# Reading a nanobody interface on a DUF3846 protein

The target is a DUF3846 domain-containing protein from Eubacteriales. Its site combines hydrophobic strands, loops carrying aromatic side chains, and charged residues on nearby helices.

Target sequence: MDVLNPYIIRALYVRPGEQPKEEFLNGTEAQMEDLVDGRIASIGVDEGICVIHNAFSDRLNMQENRSIYNETFYGPILVVGFDEFGNIISLSDDNFNYYENLLKL

Starting nanobody: QVQLVESGGGLVQAGGSLRLSCAASGFTFSLLDTGWYRQAPGKQRELVAAITHAGITNYGDSVKGRFTISRGNAKNTVYLQMNSLSVEDTAVYYCARFWRFIGGTGSIEKYYYWGQGTQVTVSS

All structures and binding effects here are computed predictions, and none is an experimental finding. Residues are numbered sequentially along each chain, without an antibody numbering scheme. Each design is made from, and compared with, the best so far, called the parent.

At the start, the nanobody uses all three binding loops. CDR1 lies against target Ile40 and Ile88, CDR2 reaches target Glu29 and Phe56, and CDR3 pairs its backbone with target Gly44.

## The CDR3 loop and its neighbours

Q: Would K110E help or hurt the interaction with the target?

A: Neither, really, in the prediction. Neither lysine nor glutamate holds a steady target contact at this CDR3 position, which may be why reversing the charge matters so little. The parent stays.

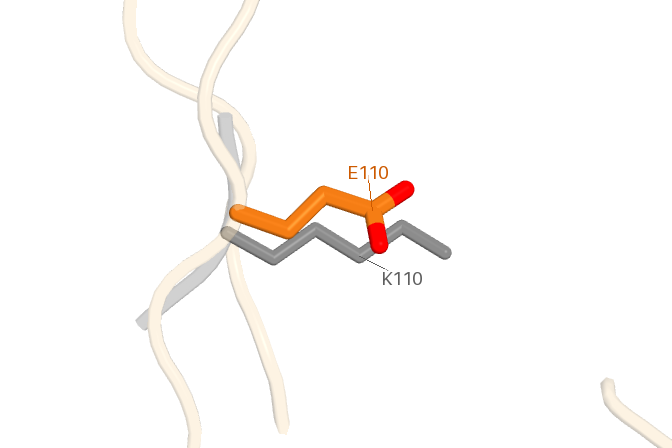
K110E has no target residue close enough to draw; in close-ups, the old side chain is gray, the new one orange and target residues blue. Dashes in these pictures mark polar contacts in a single prediction; the description keeps to bonds found in a majority of the models.

Q: Would ordering H53K, R100H and F101E give me a better binder than I have now?

A: No, a far worse one is predicted. In the parent, His53 hydrogen-bonds to target Glu29, while Arg100 and Phe101 lie along target Ile43 and Gly44. The new design cannot be placed reliably. Glutamate may suit that strand poorly, but no mutation can be singled out.

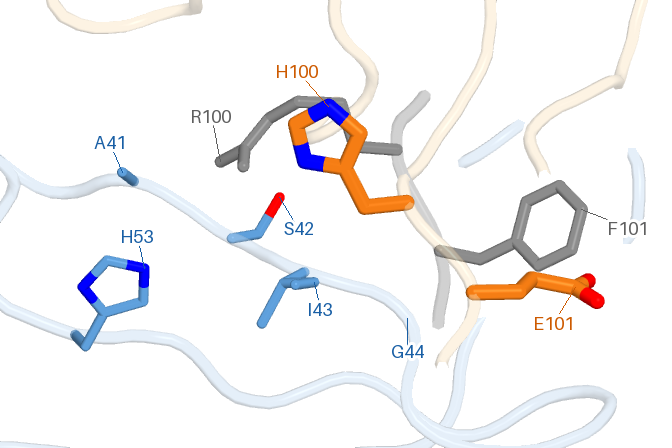
R100H and F101E are shown with target Ser42, Ile43 and Gly44.

Q: True or false: compared with the parent, L31S, H53L and Y113V change binding very little.

A: False; predicted binding deteriorates sharply. The parent's Leu31 rests on target Ile40, Ser42 and Ile52, its His53 bonds to target Glu29, and its Tyr113 meets target Glu84 and Phe85. No dependable pose emerges, plausibly because hydrophobic surface and hydrogen-bonding groups disappear together.

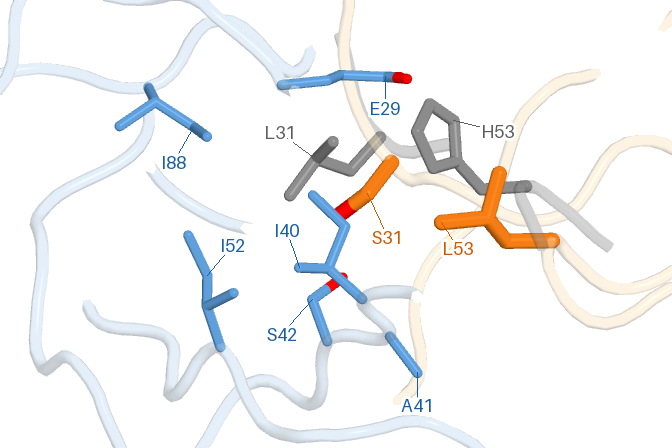
L31S and H53L appear with target Glu29, Ile40, Ser42 and Ile52.

Q: Would F29Y, R100E and I102R help or hurt?

A: Hurt, according to the model. In the parent, Phe29 sits against target Ile88, Arg100 against target Ile43, and Ile102 against target Ile43, Val45 and Glu71. New charges may be unwelcome on this largely hydrophobic surface, though the pose is too uncertain to tell.

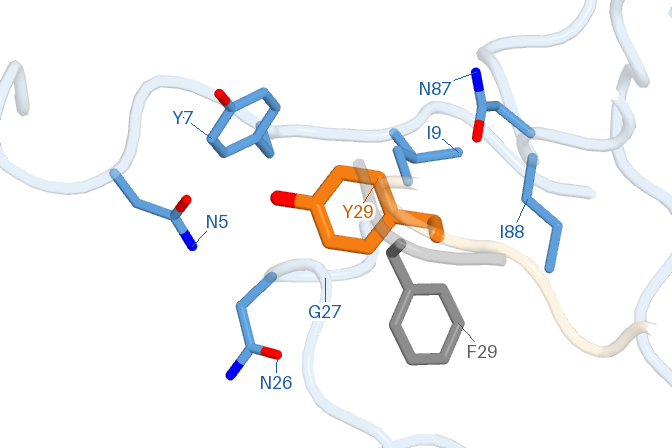
F29Y is shown with target Tyr7, Gly27 and Ile88.

Q: Would ordering S30A, L31D and I102L give me a better binder?

A: No, the expected binding is far worse. The parent's Ser30 only grazes the target, whereas Leu31 and Ile102 cover hydrophobic strand residues. Burying aspartate is usually costly, making L31D a suspect, but this design has no trustworthy pose to check.

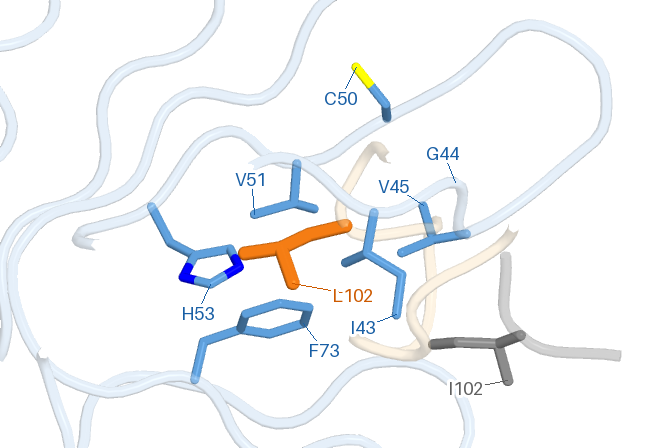
I102L is overlaid on the parent's pose beside target Ile43, Gly44 and Val45.

Q: True or false: F29Y, L32A and R100T change binding very little.

A: True, as modelled. Binder Tyr29 adds contacts with target Tyr7 and Gly27 and a backbone hydrogen bond with Ile88. Meanwhile, binder Ala32 loses target Gly86, and binder Tyr113 loses its bond to target Glu84. Binder Thr100 keeps arginine's contact with target Ile43 and its backbone bond to Gly44, suggesting that arginine is not essential. Gains and losses may cancel, and the parent stays.

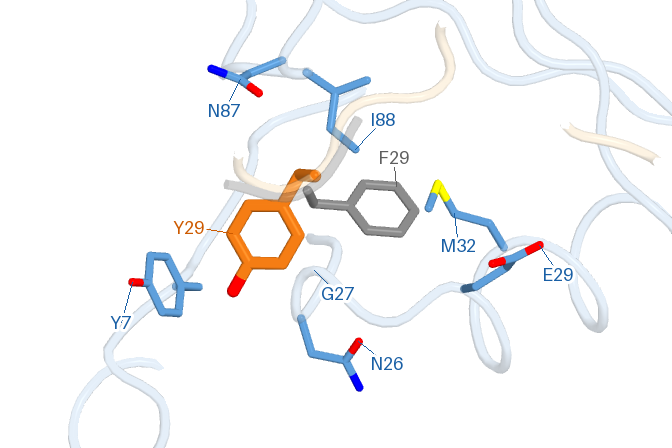
F29Y appears with target Tyr7, Gly27, Met32 and Ile88.

Q: Would I108K help or hurt?

A: Neither, really, by prediction. Ile108 in CDR3 only brushes target Ile43 and Glu71, and lysine makes no lasting contact. Binder Phe101 picks up target Val45 and Asp46 without a clear benefit, so the mutation is not kept.

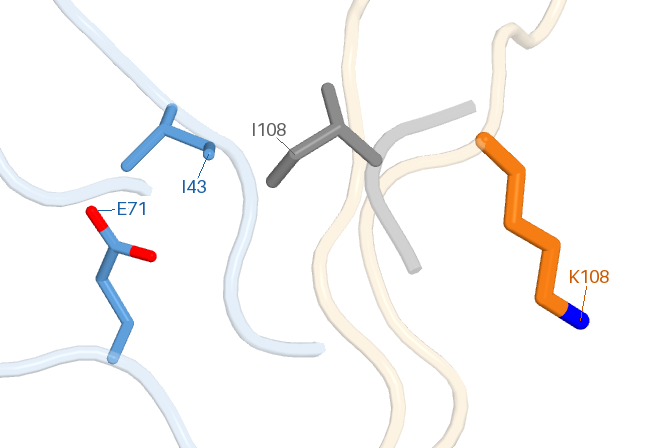
I108K is shown near target Ile43 and Glu71.

## The CDR1 and CDR2 surfaces

Q: Would ordering F27I give me a better binder?

A: No, an equivalent one is predicted. Phe27 in CDR1 has no steady partner, and isoleucine merely skims target Phe85 and Asn87. The position seems peripheral, and the parent stays.

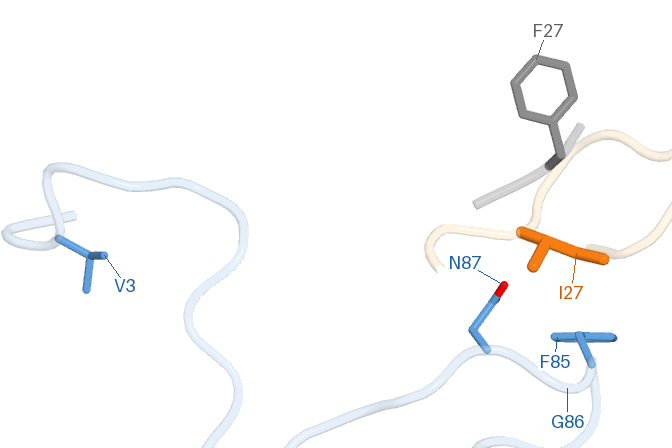
F27I appears near target Phe85, Gly86 and Asn87.

Q: True or false: T28Y, F29R and R100F change binding very little.

A: False; computed binding deteriorates greatly, and no reliable pose remains. In the parent, Thr28 hydrogen-bonds to target Asn87, while Phe29 and Arg100 lean on target Ile88 and Ile43. Bulk at 28 or charge at 29 could disturb CDR1, but R100F may also contribute.

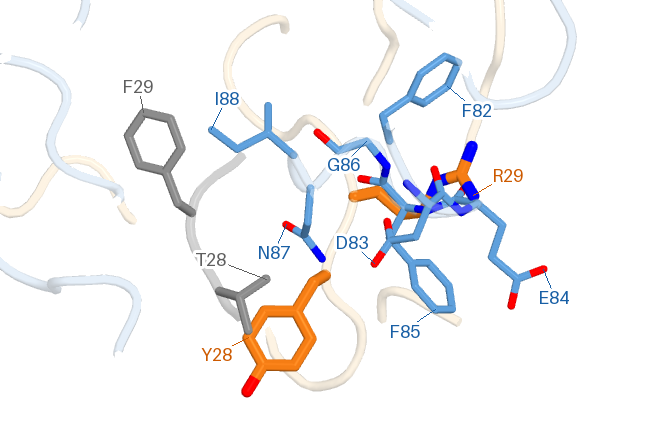
F29R and T28Y are overlaid on the parent's pose near target Phe85, Asn87 and Ile88.

Q: Would A54V help or hurt?

A: Hurt, the model predicts. Ala54 in CDR2 lightly touches target Arg39, Ile40 and Ala55. Valine presses against that arginine, while binder Leu31 loses target Ile52. The branched side chain may nudge the nanobody away from useful packing elsewhere.

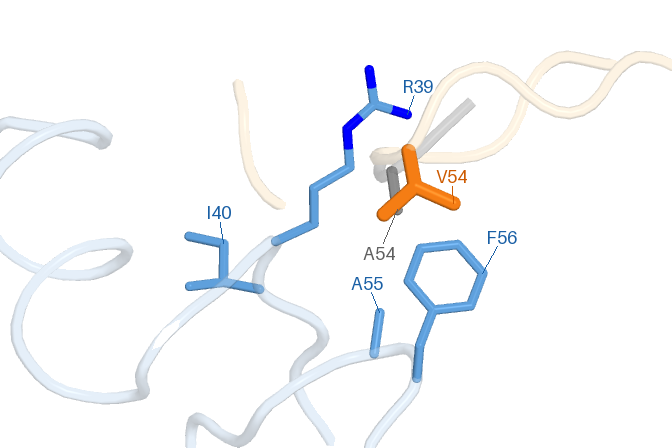
A54V is shown with target Arg39, Ile40, Ala55 and Phe56.

Q: Would ordering F29L, I56E and G104R give me a better binder?

A: Yes, a far better one is predicted. Binder Leu29 keeps target Ile88, adds Gly27 and Met32, and uses its backbone to hydrogen-bond with target Asn87 and Ile88. Binder Glu56 retains isoleucine's contact with target Phe56 and adds a salt bridge to Arg59. Position 104 in CDR3 has no steady contact before or after.

Elsewhere, binder Ala54 settles against target Phe56, and binder Tyr113 loses its bond to target Glu84. A snugger CDR1 and the new charge pair are both plausible causes, though neither is isolated. This design becomes the parent, carrying all three mutations forward.

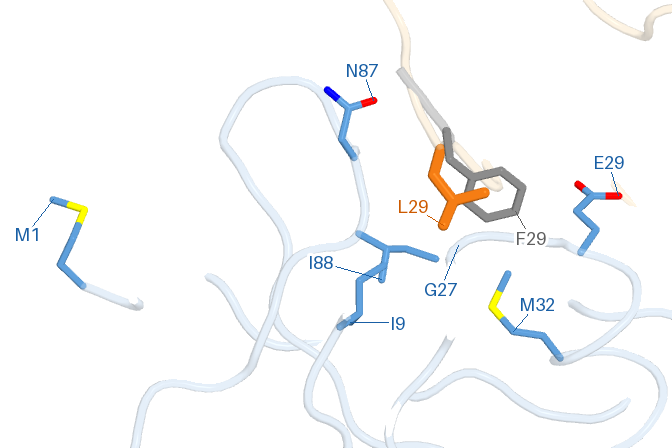
F29L appears with target Gly27, Met32, Asn87 and Ile88.

Q: True or false: compared with this parent, A54K changes binding very little.

A: False; predicted binding deteriorates severely. The parent's Ala54 lies against target Phe56, and the lysine design cannot be placed with confidence. Together with the valine result, this suggests limited room. Repulsion from target Arg39 may add to the cost.

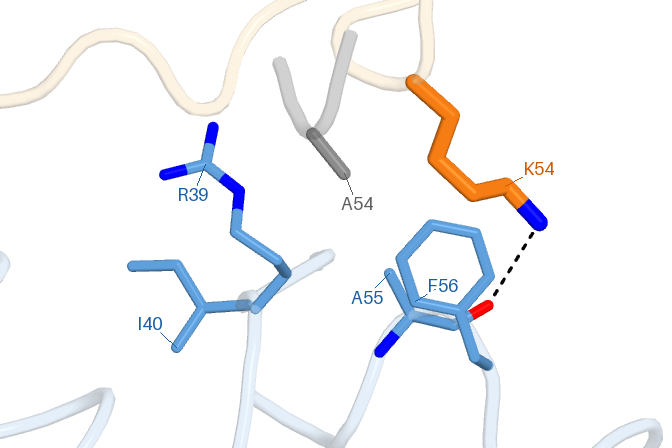
A54K is shown with target Arg39, Ala55 and Phe56.

Q: Would H53N, G103I and Y113N help or hurt?

A: Hurt, as computed. Binder Asn53 lacks histidine's hydrogen bond to target Glu29, and binder Asn113 no longer reaches target Phe85. Binder position 103 just grazes target Tyr69 either way. CDR1 also loses backbone bonds to target Asn87 and Ile88, so the cost may be spread across the interface.

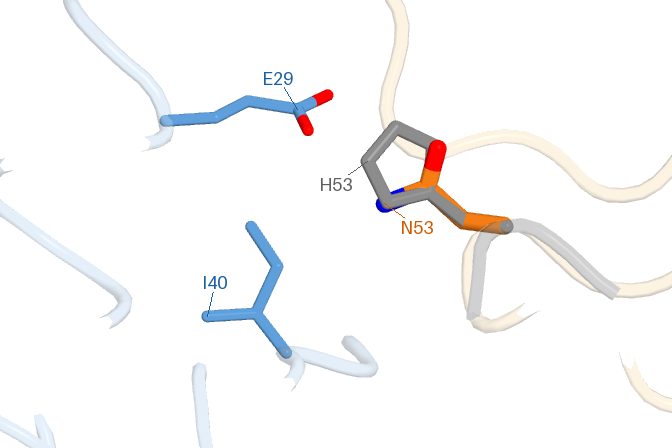
H53N appears beside target Glu29 and Ile40.

## Around the target's Gly86 strand

Q: Would ordering S30N give me a better binder?

A: Yes, the expected binding is far better. Ser30 in CDR1 brushes target Gly86 and Asn87, and asparagine adds only faint contacts with target Glu29 and Ile88. The gain belongs to this single mutation, but the contacts do not explain its size. S30N joins the parent.

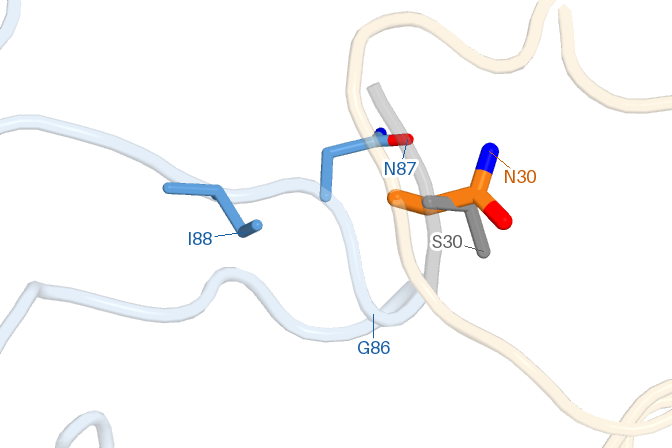
S30N is shown with target Gly86, Asn87 and Ile88.

Q: True or false: W99F changes binding very little.

A: True, in the prediction. Trp99 in CDR3 covers target Phe82, Phe85 and Gly86, while phenylalanine keeps only Phe82. That aromatic contact may be sufficient. The parent retains tryptophan.

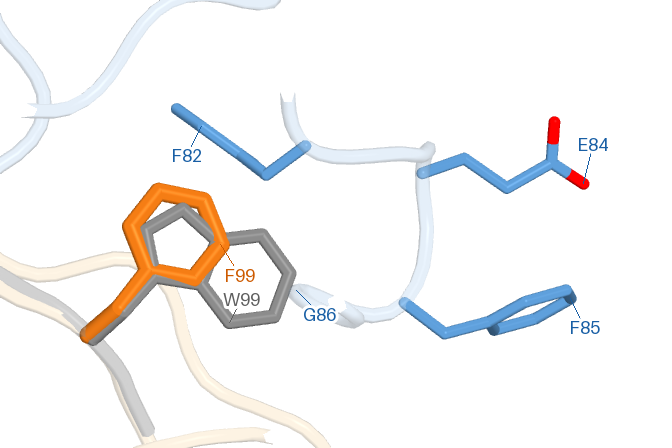
W99F appears with target Phe82, Phe85 and Gly86.

Q: Would N30P, L32V and I102L help or hurt?

A: Hurt, and badly, the model predicts. Binder Leu102 preserves isoleucine's contacts, but Pro30 grazes less of the target than asparagine does. Binder Val32 loosens from target Gly86, and binder Thr28 loses a hydrogen bond to target Asn87. This points toward CDR1, where proline may restrict the backbone, although the mutations are not separated. The parent stays.

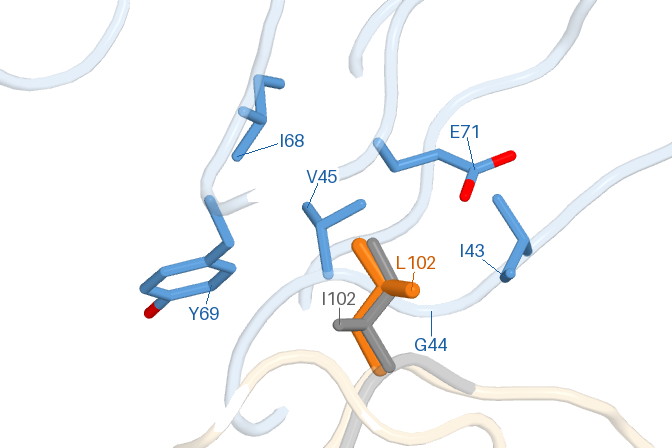
I102L is shown with target Ile43, Gly44, Val45 and Glu71.

## The whole interface

The best design carries F29L, S30N, I56E and G104R. It is predicted to bind far better than the starting nanobody, and its interface is modelled with confidence.

Final sequence: QVQLVESGGGLVQAGGSLRLSCAASGFTLNLLDTGWYRQAPGKQRELVAAITHAGETNYGDSVKGRFTISRGNAKNTVYLQMNSLSVEDTAVYYCARFWRFIGRTGSIEKYYYWGQGTQVTVSS

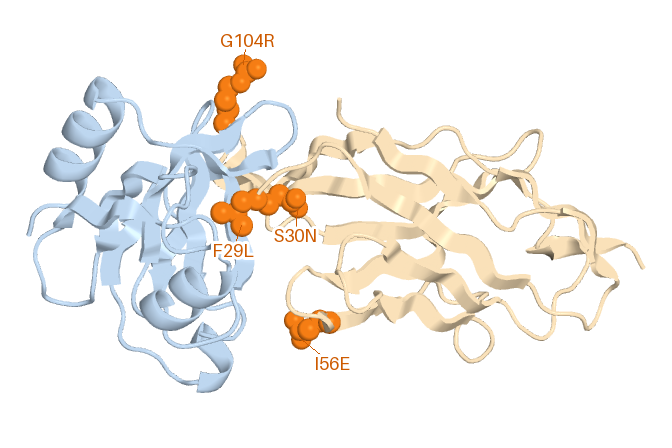
The final complex shows the target in pale blue, the binder in pale orange and side chains that differ from the start as orange spheres.

In CDR1, the predictions favor Thr28 bonding to target Asn87, with leucines at 29, 31 and 32 covering the surface around target Met32, Ile40, Gly86 and Ile88. They also favor asparagine at 30, the only mutation that improves predicted binding when made alone.

In CDR2, they favor histidine at 53 facing target Glu29, which also pairs with framework Lys75. A small alanine at 54 suits the space beside target Phe56, and glutamate at 56 complements target Arg59.

In CDR3, they favor backbone pairing from positions 100 and 102 to target Gly44, a hydrophobic side chain at 102, and aromatic rings at 99 and 113 against target Phe82 and Phe85.

The mutations tried at binder positions 27, 108 and 110 make little predicted difference. The predictions argue against enlarging Ala54. Less certainly, because the evidence comes from combined mutations, they also disfavor proline at 30, replacing His53, and charges at 29, 31, 101 or 102.